# Antibody variants against a putative dehydratase subunit

The target is a putative beta-hydroxyacyl-[acyl-carrier-protein] dehydratase subunit.

Target sequence: MTVPAVPVFENLVLGDIVAKVDLVLTRDDLVRYAGASGDMNPIHFNDAIAAAAGLPGVLAHGMLTAGIALQVIVDWVGDPSGVISYETRFTRPVVVDAVDGADLSIAAKIARIDSTTRTVRIDVTVMHKGQTVLGKTQAHLQFPGA

Starting Fv, with heavy (HC) and light (LC) chains each numbered sequentially: VH: QVQLQESGPGLVKPSETLSLTCTVSGFSVTAHELHWVRQAPGKGLEWLGVIDQEGGNAYNTPFTSRLTISVDTSKNQFSLKLSSVTAADTAVYYCARENDTAFDHWGQGTLVTVSS VL: EIVLTQSPDFQSVTPKEKVTITCRASQSVLYYVHWYQQKPDQSPKLLIKHASELVSGIPSRFSGSGSGTDFTLTINSLEAEDAATYYCQQSLIAIDTFGQGTKLEIK

The predicted pose of the binder on its target:
Amino acid sequence: MTVPAVPVFENLVLGDIVAKVDLVLTRDDLVRYAGASGDMNPIHFNDAIAAAAGLPGVLAHGMLTAGIALQVIVDWVGDPSGVISYETRFTRPVVVDAVDGADLSIAAKIARIDSTTRTVRIDVTVMHKGQTVLGKTQAHLQFPGA
Amino acid sequence: QVQLQESGPGLVKPSETLSLTCTVSGFSVTAHELHWVRQAPGKGLEWLGVIDQEGGNAYNTPFTSRLTISVDTSKNQFSLKLSSVTAADTAVYYCARENDTAFDHWGQGTLVTVSS
Amino acid sequence: EIVLTQSPDFQSVTPKEKVTITCRASQSVLYYVHWYQQKPDQSPKLLIKHASELVSGIPSRFSGSGSGTDFTLTINSLEAEDAATYYCQQSLIAIDTFGQGTKLEIK
Repeated sequence: MTVPAVPVFENLVLGDIVAKVDLVLTRDDLVRYAGASGDMNPIHFNDAIAAAAGLPGVLAHGMLTAGIALQVIVDWVGDPSGVISYETRFTRPVVVDAVDGADLSIAAKIARIDSTTRTVRIDVTVMHKGQTVLGKTQAHLQFPGA
Repeated sequence: QVQLQESGPGLVKPSETLSLTCTVSGFSVTAHELHWVRQAPGKGLEWLGVIDQEGGNAYNTPFTSRLTISVDTSKNQFSLKLSSVTAADTAVYYCARENDTAFDHWGQGTLVTVSS
Repeated sequence: EIVLTQSPDFQSVTPKEKVTITCRASQSVLYYVHWYQQKPDQSPKLLIKHASELVSGIPSRFSGSGSGTDFTLTINSLEAEDAATYYCQQSLIAIDTFGQGTKLEIK
């Protein structure tokens, strides 16, 4: 079993892409999330109800998409306890096809380094069909003292 | 040089739609997040909403049903529409550019009066 | 949902005086507080970004400090042209919010 190397604060470079992930979000993922979160709104798993609501299809939970973006950062840093804030905006829905799912492309970039506090801002871009689906998605990481 | 300028009617009747345009120069509307902020006479600043570099937007909670912010990249402009206005919407309306979360440039502001 | 409370609301000041304005956030905003000056009939002007970073072209008599919930704008030798209303803004949490403002008048 290989354990990824933990990032070292002093080695971080402004502008570096620290993670890029492509994944397919599936209807199964939405069902698991609904059960785990308690958000059982049927627009997230029932095509007939989504259509009756005037939606273009079954939608991913906005919080699931936001959580997937944060997970990319957690996987990179290896320890979620360093995440001191996480903020995002929901800007576009993600329609999850019953057969094909929804392709997501995720990139995480170092956008700000504060050497005094040893904090780093990571900006995350989440793309679906060539368009962003989250806006101003930012995590702040606290690195321990030297 | 970076400039922002608001334009639109100074008088709007109650129940109608307030429509403003911000024309920018010295930068592209696609290069920064762009904001609308208003200030009622004698009152403080109230953030209305934002449009991001890719046309996505977010609105302050009281305005989510009435506010639309849009961008016209061919004219280097972004716009505000606020529907169903009342006298409470009388204010000076500012457009502003965000740079690394701070609003580093503001328009001159335009007063919109809602009166019957 | 973040409330920013400025203090004082209003202060009458004398030139050369040191002036301190505070901004308290209802929860931590890290260092994401910005300060703006607004003179009568003018748009706001950015003075300080990220709690303590002086904006290029702003006189060095202006400074900012703080982190978390408590922030301070200081004018270290007031000049007559500094009569204005000052606003803090938080930009960490999704709905940007402003403090209610602090008006400085010259005696």

All structures and binding effects here are computed rather than measured, and may be mistaken.

## CDR-H2 and the light-chain loops

Round 1 combines HC p.Glu54Tyr with LC p.Leu30Phe. Glu54 makes a backbone hydrogen bond with target Arg92 and also bonds to target Thr132, while Leu30 rests against target His140. The calculation disfavors the pair, so the starting design remains the baseline. No reliable binding geometry emerges to show which change is responsible.

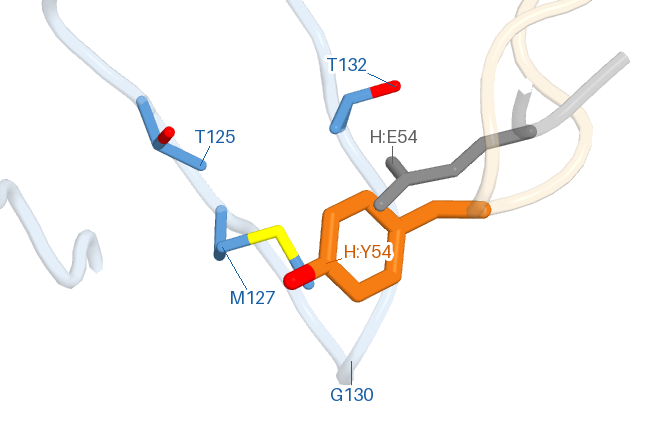
HC p.Glu54Tyr is shown near target Thr125, Met127 and Thr132, with the old side chain gray, the new one orange and target residues blue. These views use one predicted model apiece and draw its polar contacts as dashes; only those that persist from model to model count as bonds in the text.

Round 2 makes LC p.Ile93Gly in CDR-L3, where isoleucine only grazes target Glu87. The variant is predicted to bind far more tightly and becomes the baseline. Gly93 forms a backbone hydrogen bond with target Lys136, and LC Asp96 gains a salt bridge to target Arg89. Removing a bulky, branched side chain probably lets the loop settle closer.

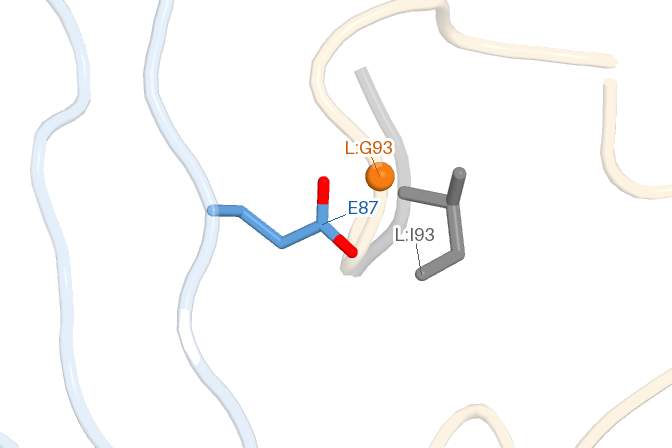
LC p.Ile93Gly is shown beside target Glu87.

Round 3 pairs HC p.His35Val with LC p.Ser91Met. His35, in CDR-H1, brushes target Arg89, and Ser91 has a backbone hydrogen bond with target Lys136. The result is far inferior by the score. Val35 has no stable contact, Met91 loses the bond, and HC Val50 and Ala58 no longer pack against target Arg89. Either change might disturb the seating of the loops.

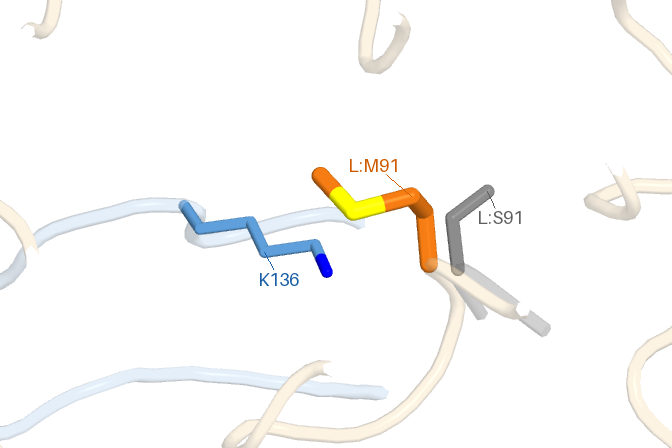
LC p.Ser91Met appears with target Lys136.

Round 4 tests LC p.Tyr31Glu in CDR-L1, replacing a tyrosine that lies against target Arg112 and hydrogen-bonds to it. The change is predicted to be harmless but no help, and the baseline keeps tyrosine. Glutamate forms a salt bridge with that arginine but sits near target Asp114, so repulsion may cancel the gain.

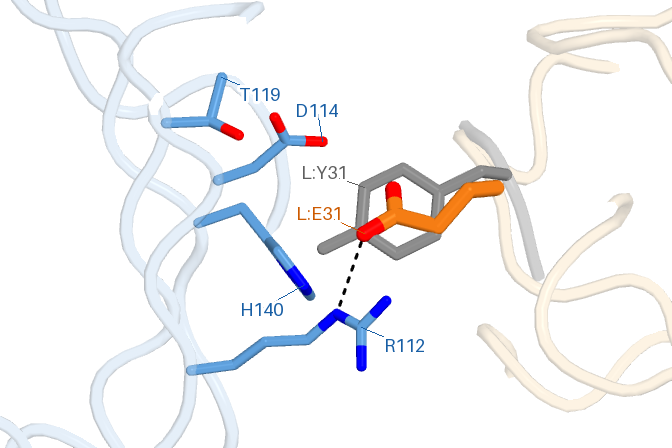
LC p.Tyr31Glu is drawn among target Arg112, Asp114, Thr119 and His140.

Round 5 applies LC p.Leu30Asn to the neighboring leucine, which packs against target His140. Predicted binding is much weaker. The variant cannot be placed with confidence, so the loss of nonpolar packing is only a plausible explanation.

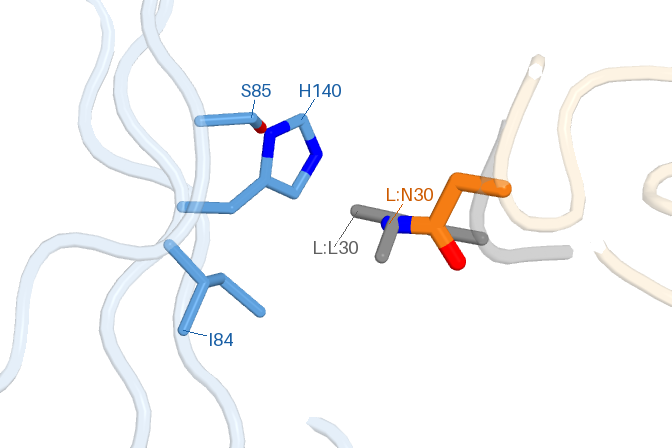
LC p.Leu30Asn is shown with target Ile84, Ser85 and His140.

Round 6 introduces HC p.Glu54Gln and HC p.Asn57Ala in CDR-H2. In the baseline, Glu54 has its backbone bond with target Arg92 and rests on target Thr132, while Asn57 skims target Phe90 and Thr91. The calculation favors the pair, and both changes are carried forward. Gln54 keeps those contacts, adding packing against target Met127 and a hydrogen bond to the target Thr132 backbone. Ala57 remains peripheral. The added contacts may contribute, but the two changes are not tested separately.

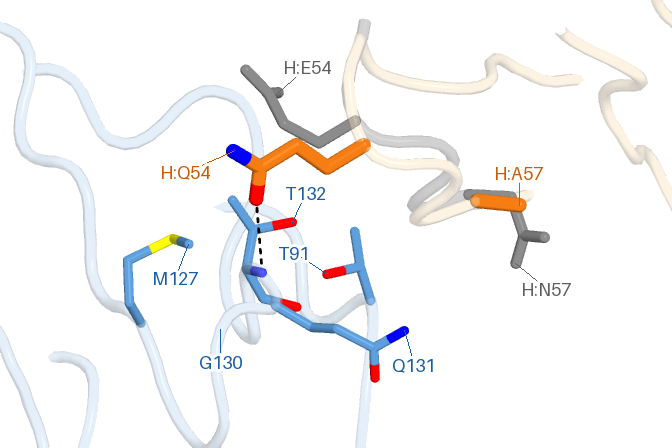
HC p.Glu54Gln and p.Asn57Ala appear near target Thr91, Met127 and Thr132.

Round 7 joins HC p.Gln54Tyr to LC p.Leu92Trp. Gln54 engages target Arg92, Met127 and Thr132, whereas Leu92 lightly contacts target Ser85, Glu87, Lys136 and His140. The combination is predicted to be very harmful. Trp92 packs against target Ser85 and His140, but Tyr54 lacks the bond to the target Thr132 backbone, and LC Tyr31 loses its hydrogen bond to target Arg112. One or both large rings may push polar partners out of alignment.

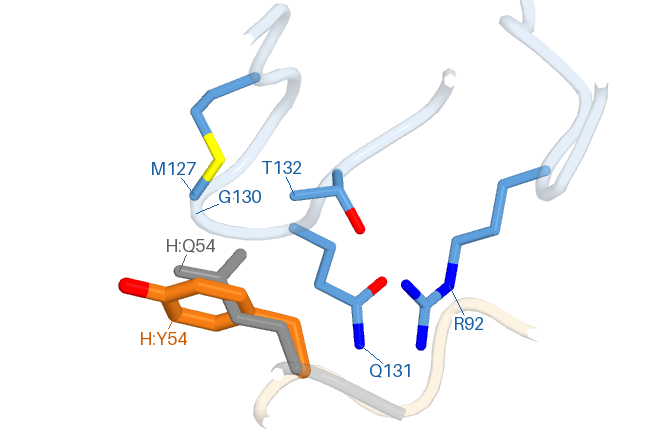
HC p.Gln54Tyr is drawn with target Arg92, Met127 and Thr132.

## The target arginines and His140

Round 8 combines HC p.Glu33Gln with HC p.Thr101Gln. Glu33 forms a salt bridge with target Arg89, and Thr101, in CDR-H3, just reaches target Arg121 and Gln138. The variant is about level by the score, and the baseline stands. Gln33 holds target Arg89 by a hydrogen bond instead, Gln101 bonds to target Gln138, and LC Ala94 loses its backbone bond with target Glu87. Gains and losses may roughly balance.

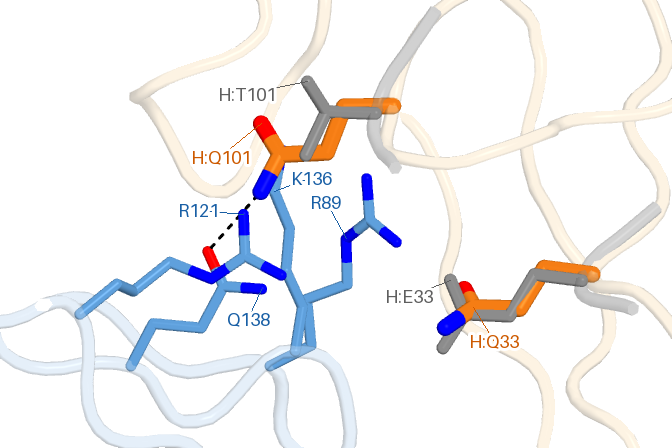
HC p.Thr101Gln and p.Glu33Gln are shown with target Arg89, Arg121, Lys136 and Gln138.

Round 9 makes HC p.Gly55Pro and HC p.Asp100Ile. Gly55 grazes target Arg92, while Asp100 forms salt bridges with target Arg112 and Arg121. This pair is strongly disfavored by the calculation, and no dependable complex is obtained. Isoleucine cannot pair with positive charges and proline restricts the backbone, so either could be at fault.

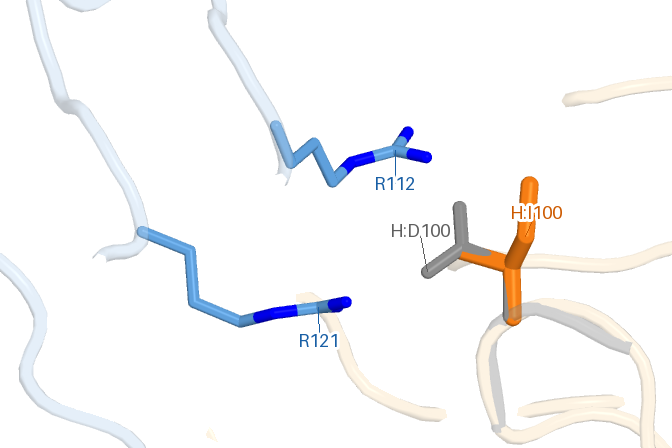
HC p.Asp100Ile is laid onto the earlier design's pose beside target Arg112 and Arg121.

Round 10 returns to the leucine against target His140 with LC p.Leu30Asp. The variant is predicted to bind far more weakly. Asp30 scarcely reaches the histidine. Although LC Leu92 gains packing against target Glu87, hydrogen bonds are lost between HC Gln54 and target Thr132 and between LC Ala94 and target Glu87. Together with round 5, this suggests that a short polar side chain, charged or neutral, cannot replace leucine's nonpolar surface.

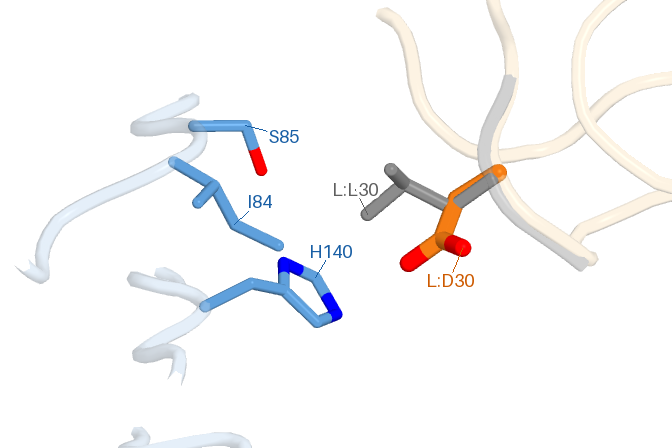
LC p.Leu30Asp appears beside target Ile84, Ser85 and His140.

Round 11 couples the reversion HC p.Gln54Glu with HC p.Thr101Asp. Gln54 contacts target Arg92, Met127 and Thr132, and Thr101 brushes target Arg121 and Gln138. The pair is superior by the score and becomes the baseline. Asp101 takes over the salt bridge to target Arg121 from HC Asp100, which keeps target Arg112. Glu54 gives up glutamine's extra contacts, and hydrogen bonds from HC Asp52 to target Thr132 and from LC Tyr32 to target Arg121 disappear. Giving each arginine its own aspartate may outweigh these losses, although the reversion could also contribute.

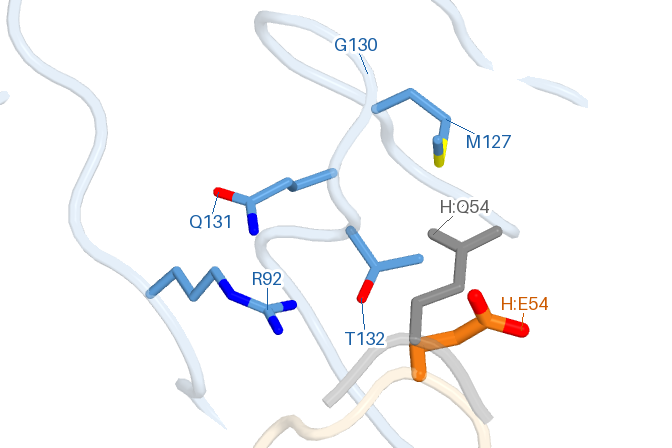
HC p.Gln54Glu is shown near target Arg92, Met127 and Thr132.

## CDR-L3 beside target Ser85 and Glu87

Round 12 tests HC p.Asp100Glu with LC p.Leu92Gln. Asp100 pairs with target Arg112, and Leu92 skims target Ser85, Glu87, Lys136 and His140. Together the changes are predicted to be harmful. Gln92 hydrogen-bonds to target Ser85, but Glu100 finds no lasting partner. The longer acid may misplace its charge, though its effect is not isolated.

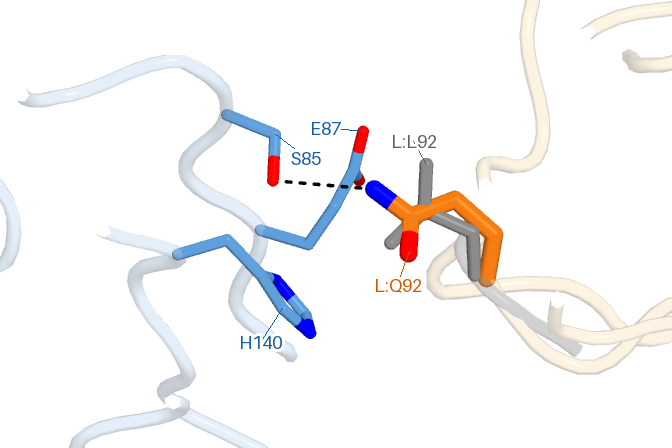
LC p.Leu92Gln is drawn with target Ser85, Glu87 and His140.

Round 13 introduces HC p.Gly56Tyr and LC p.Leu92Tyr. Gly56 lies at the edge of target Thr91 and Arg92, and Leu92 has the same light contacts as before. The calculation heavily disfavors this variant. Tyr56 packs against target Phe90 and Arg92, and Tyr92 both packs and hydrogen-bonds with target Ser85. However, HC Glu54 and LC Ala94 lose their backbone bonds with target Arg92 and Glu87, respectively, and LC Asp96 loses its salt bridge to target Lys136. Added bulk probably displaces more valuable interactions.

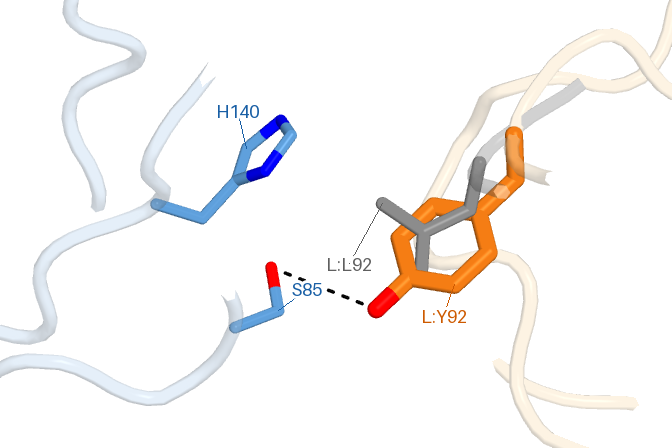
LC p.Leu92Tyr appears with target Ser85 and His140.

Round 14 makes LC p.Gly93Ser, where glycine has a backbone hydrogen bond with target Lys136. Predicted binding is essentially unchanged, and glycine stays. Serine preserves the bond, suggesting that this position needs a small residue and not glycine specifically.

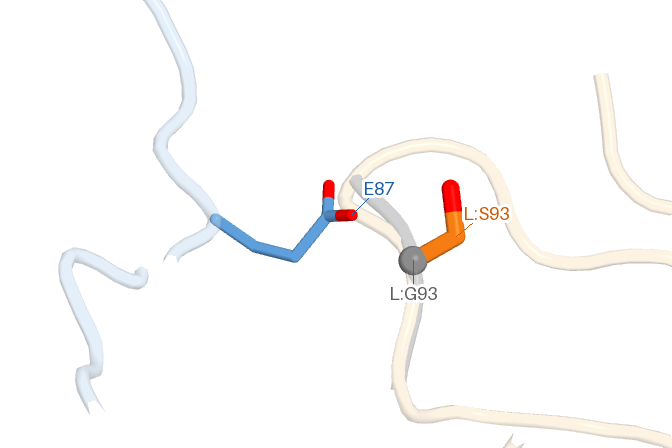
LC p.Gly93Ser is shown beside target Glu87.

## The interface as a whole

The best design is the round 11 baseline, which is far superior to the start by the score and has a confidently predicted interface. It carries HC p.Asn57Ala, HC p.Thr101Asp and LC p.Ile93Gly.

Final sequence: VH: QVQLQESGPGLVKPSETLSLTCTVSGFSVTAHELHWVRQAPGKGLEWLGVIDQEGGAAYNTPFTSRLTISVDTSKNQFSLKLSSVTAADTAVYYCARENDDAFDHWGQGTLVTVSS VL: EIVLTQSPDFQSVTPKEKVTITCRASQSVLYYVHWYQQKPDQSPKLLIKHASELVSGIPSRFSGSGSGTDFTLTINSLEAEDAATYYCQQSLGAIDTFGQGTKLEIK

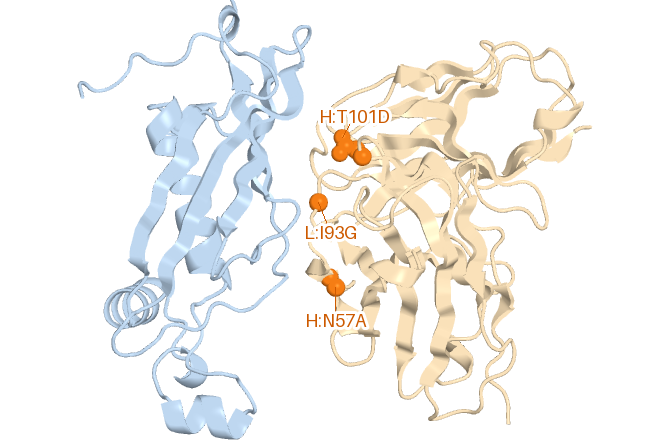
The final complex shows the target in pale blue and the binder in pale orange, with side chains that differ from the start as orange spheres.

The predictions favor acidic side chains facing this target's basic residues. HC Asp100 and LC Glu53 meet target Arg112, HC Asp101 meets target Arg121, HC Glu33 meets target Arg89, and LC Asp96 reaches target Arg89 and Lys136. They also favor nonpolar LC Leu30 against target Ile84 and His140, and a small residue at LC 93, within a loop that bonds through backbone groups to target Glu87, Arg89 and Lys136. LC Tyr31 and His50 flank target Arg112, LC Tyr32 engages target His140, and HC Glu54 contacts target Arg92 and Thr132.

The clearest things to avoid are short polar residues at LC 30 and isoleucine's bulk at LC 93. Paired changes argue, less directly, against replacing HC Asp100, altering HC His35 with LC Ser91, or placing large rings at HC 54, HC 56 or LC 92, where new packing comes with the loss of existing polar bonds.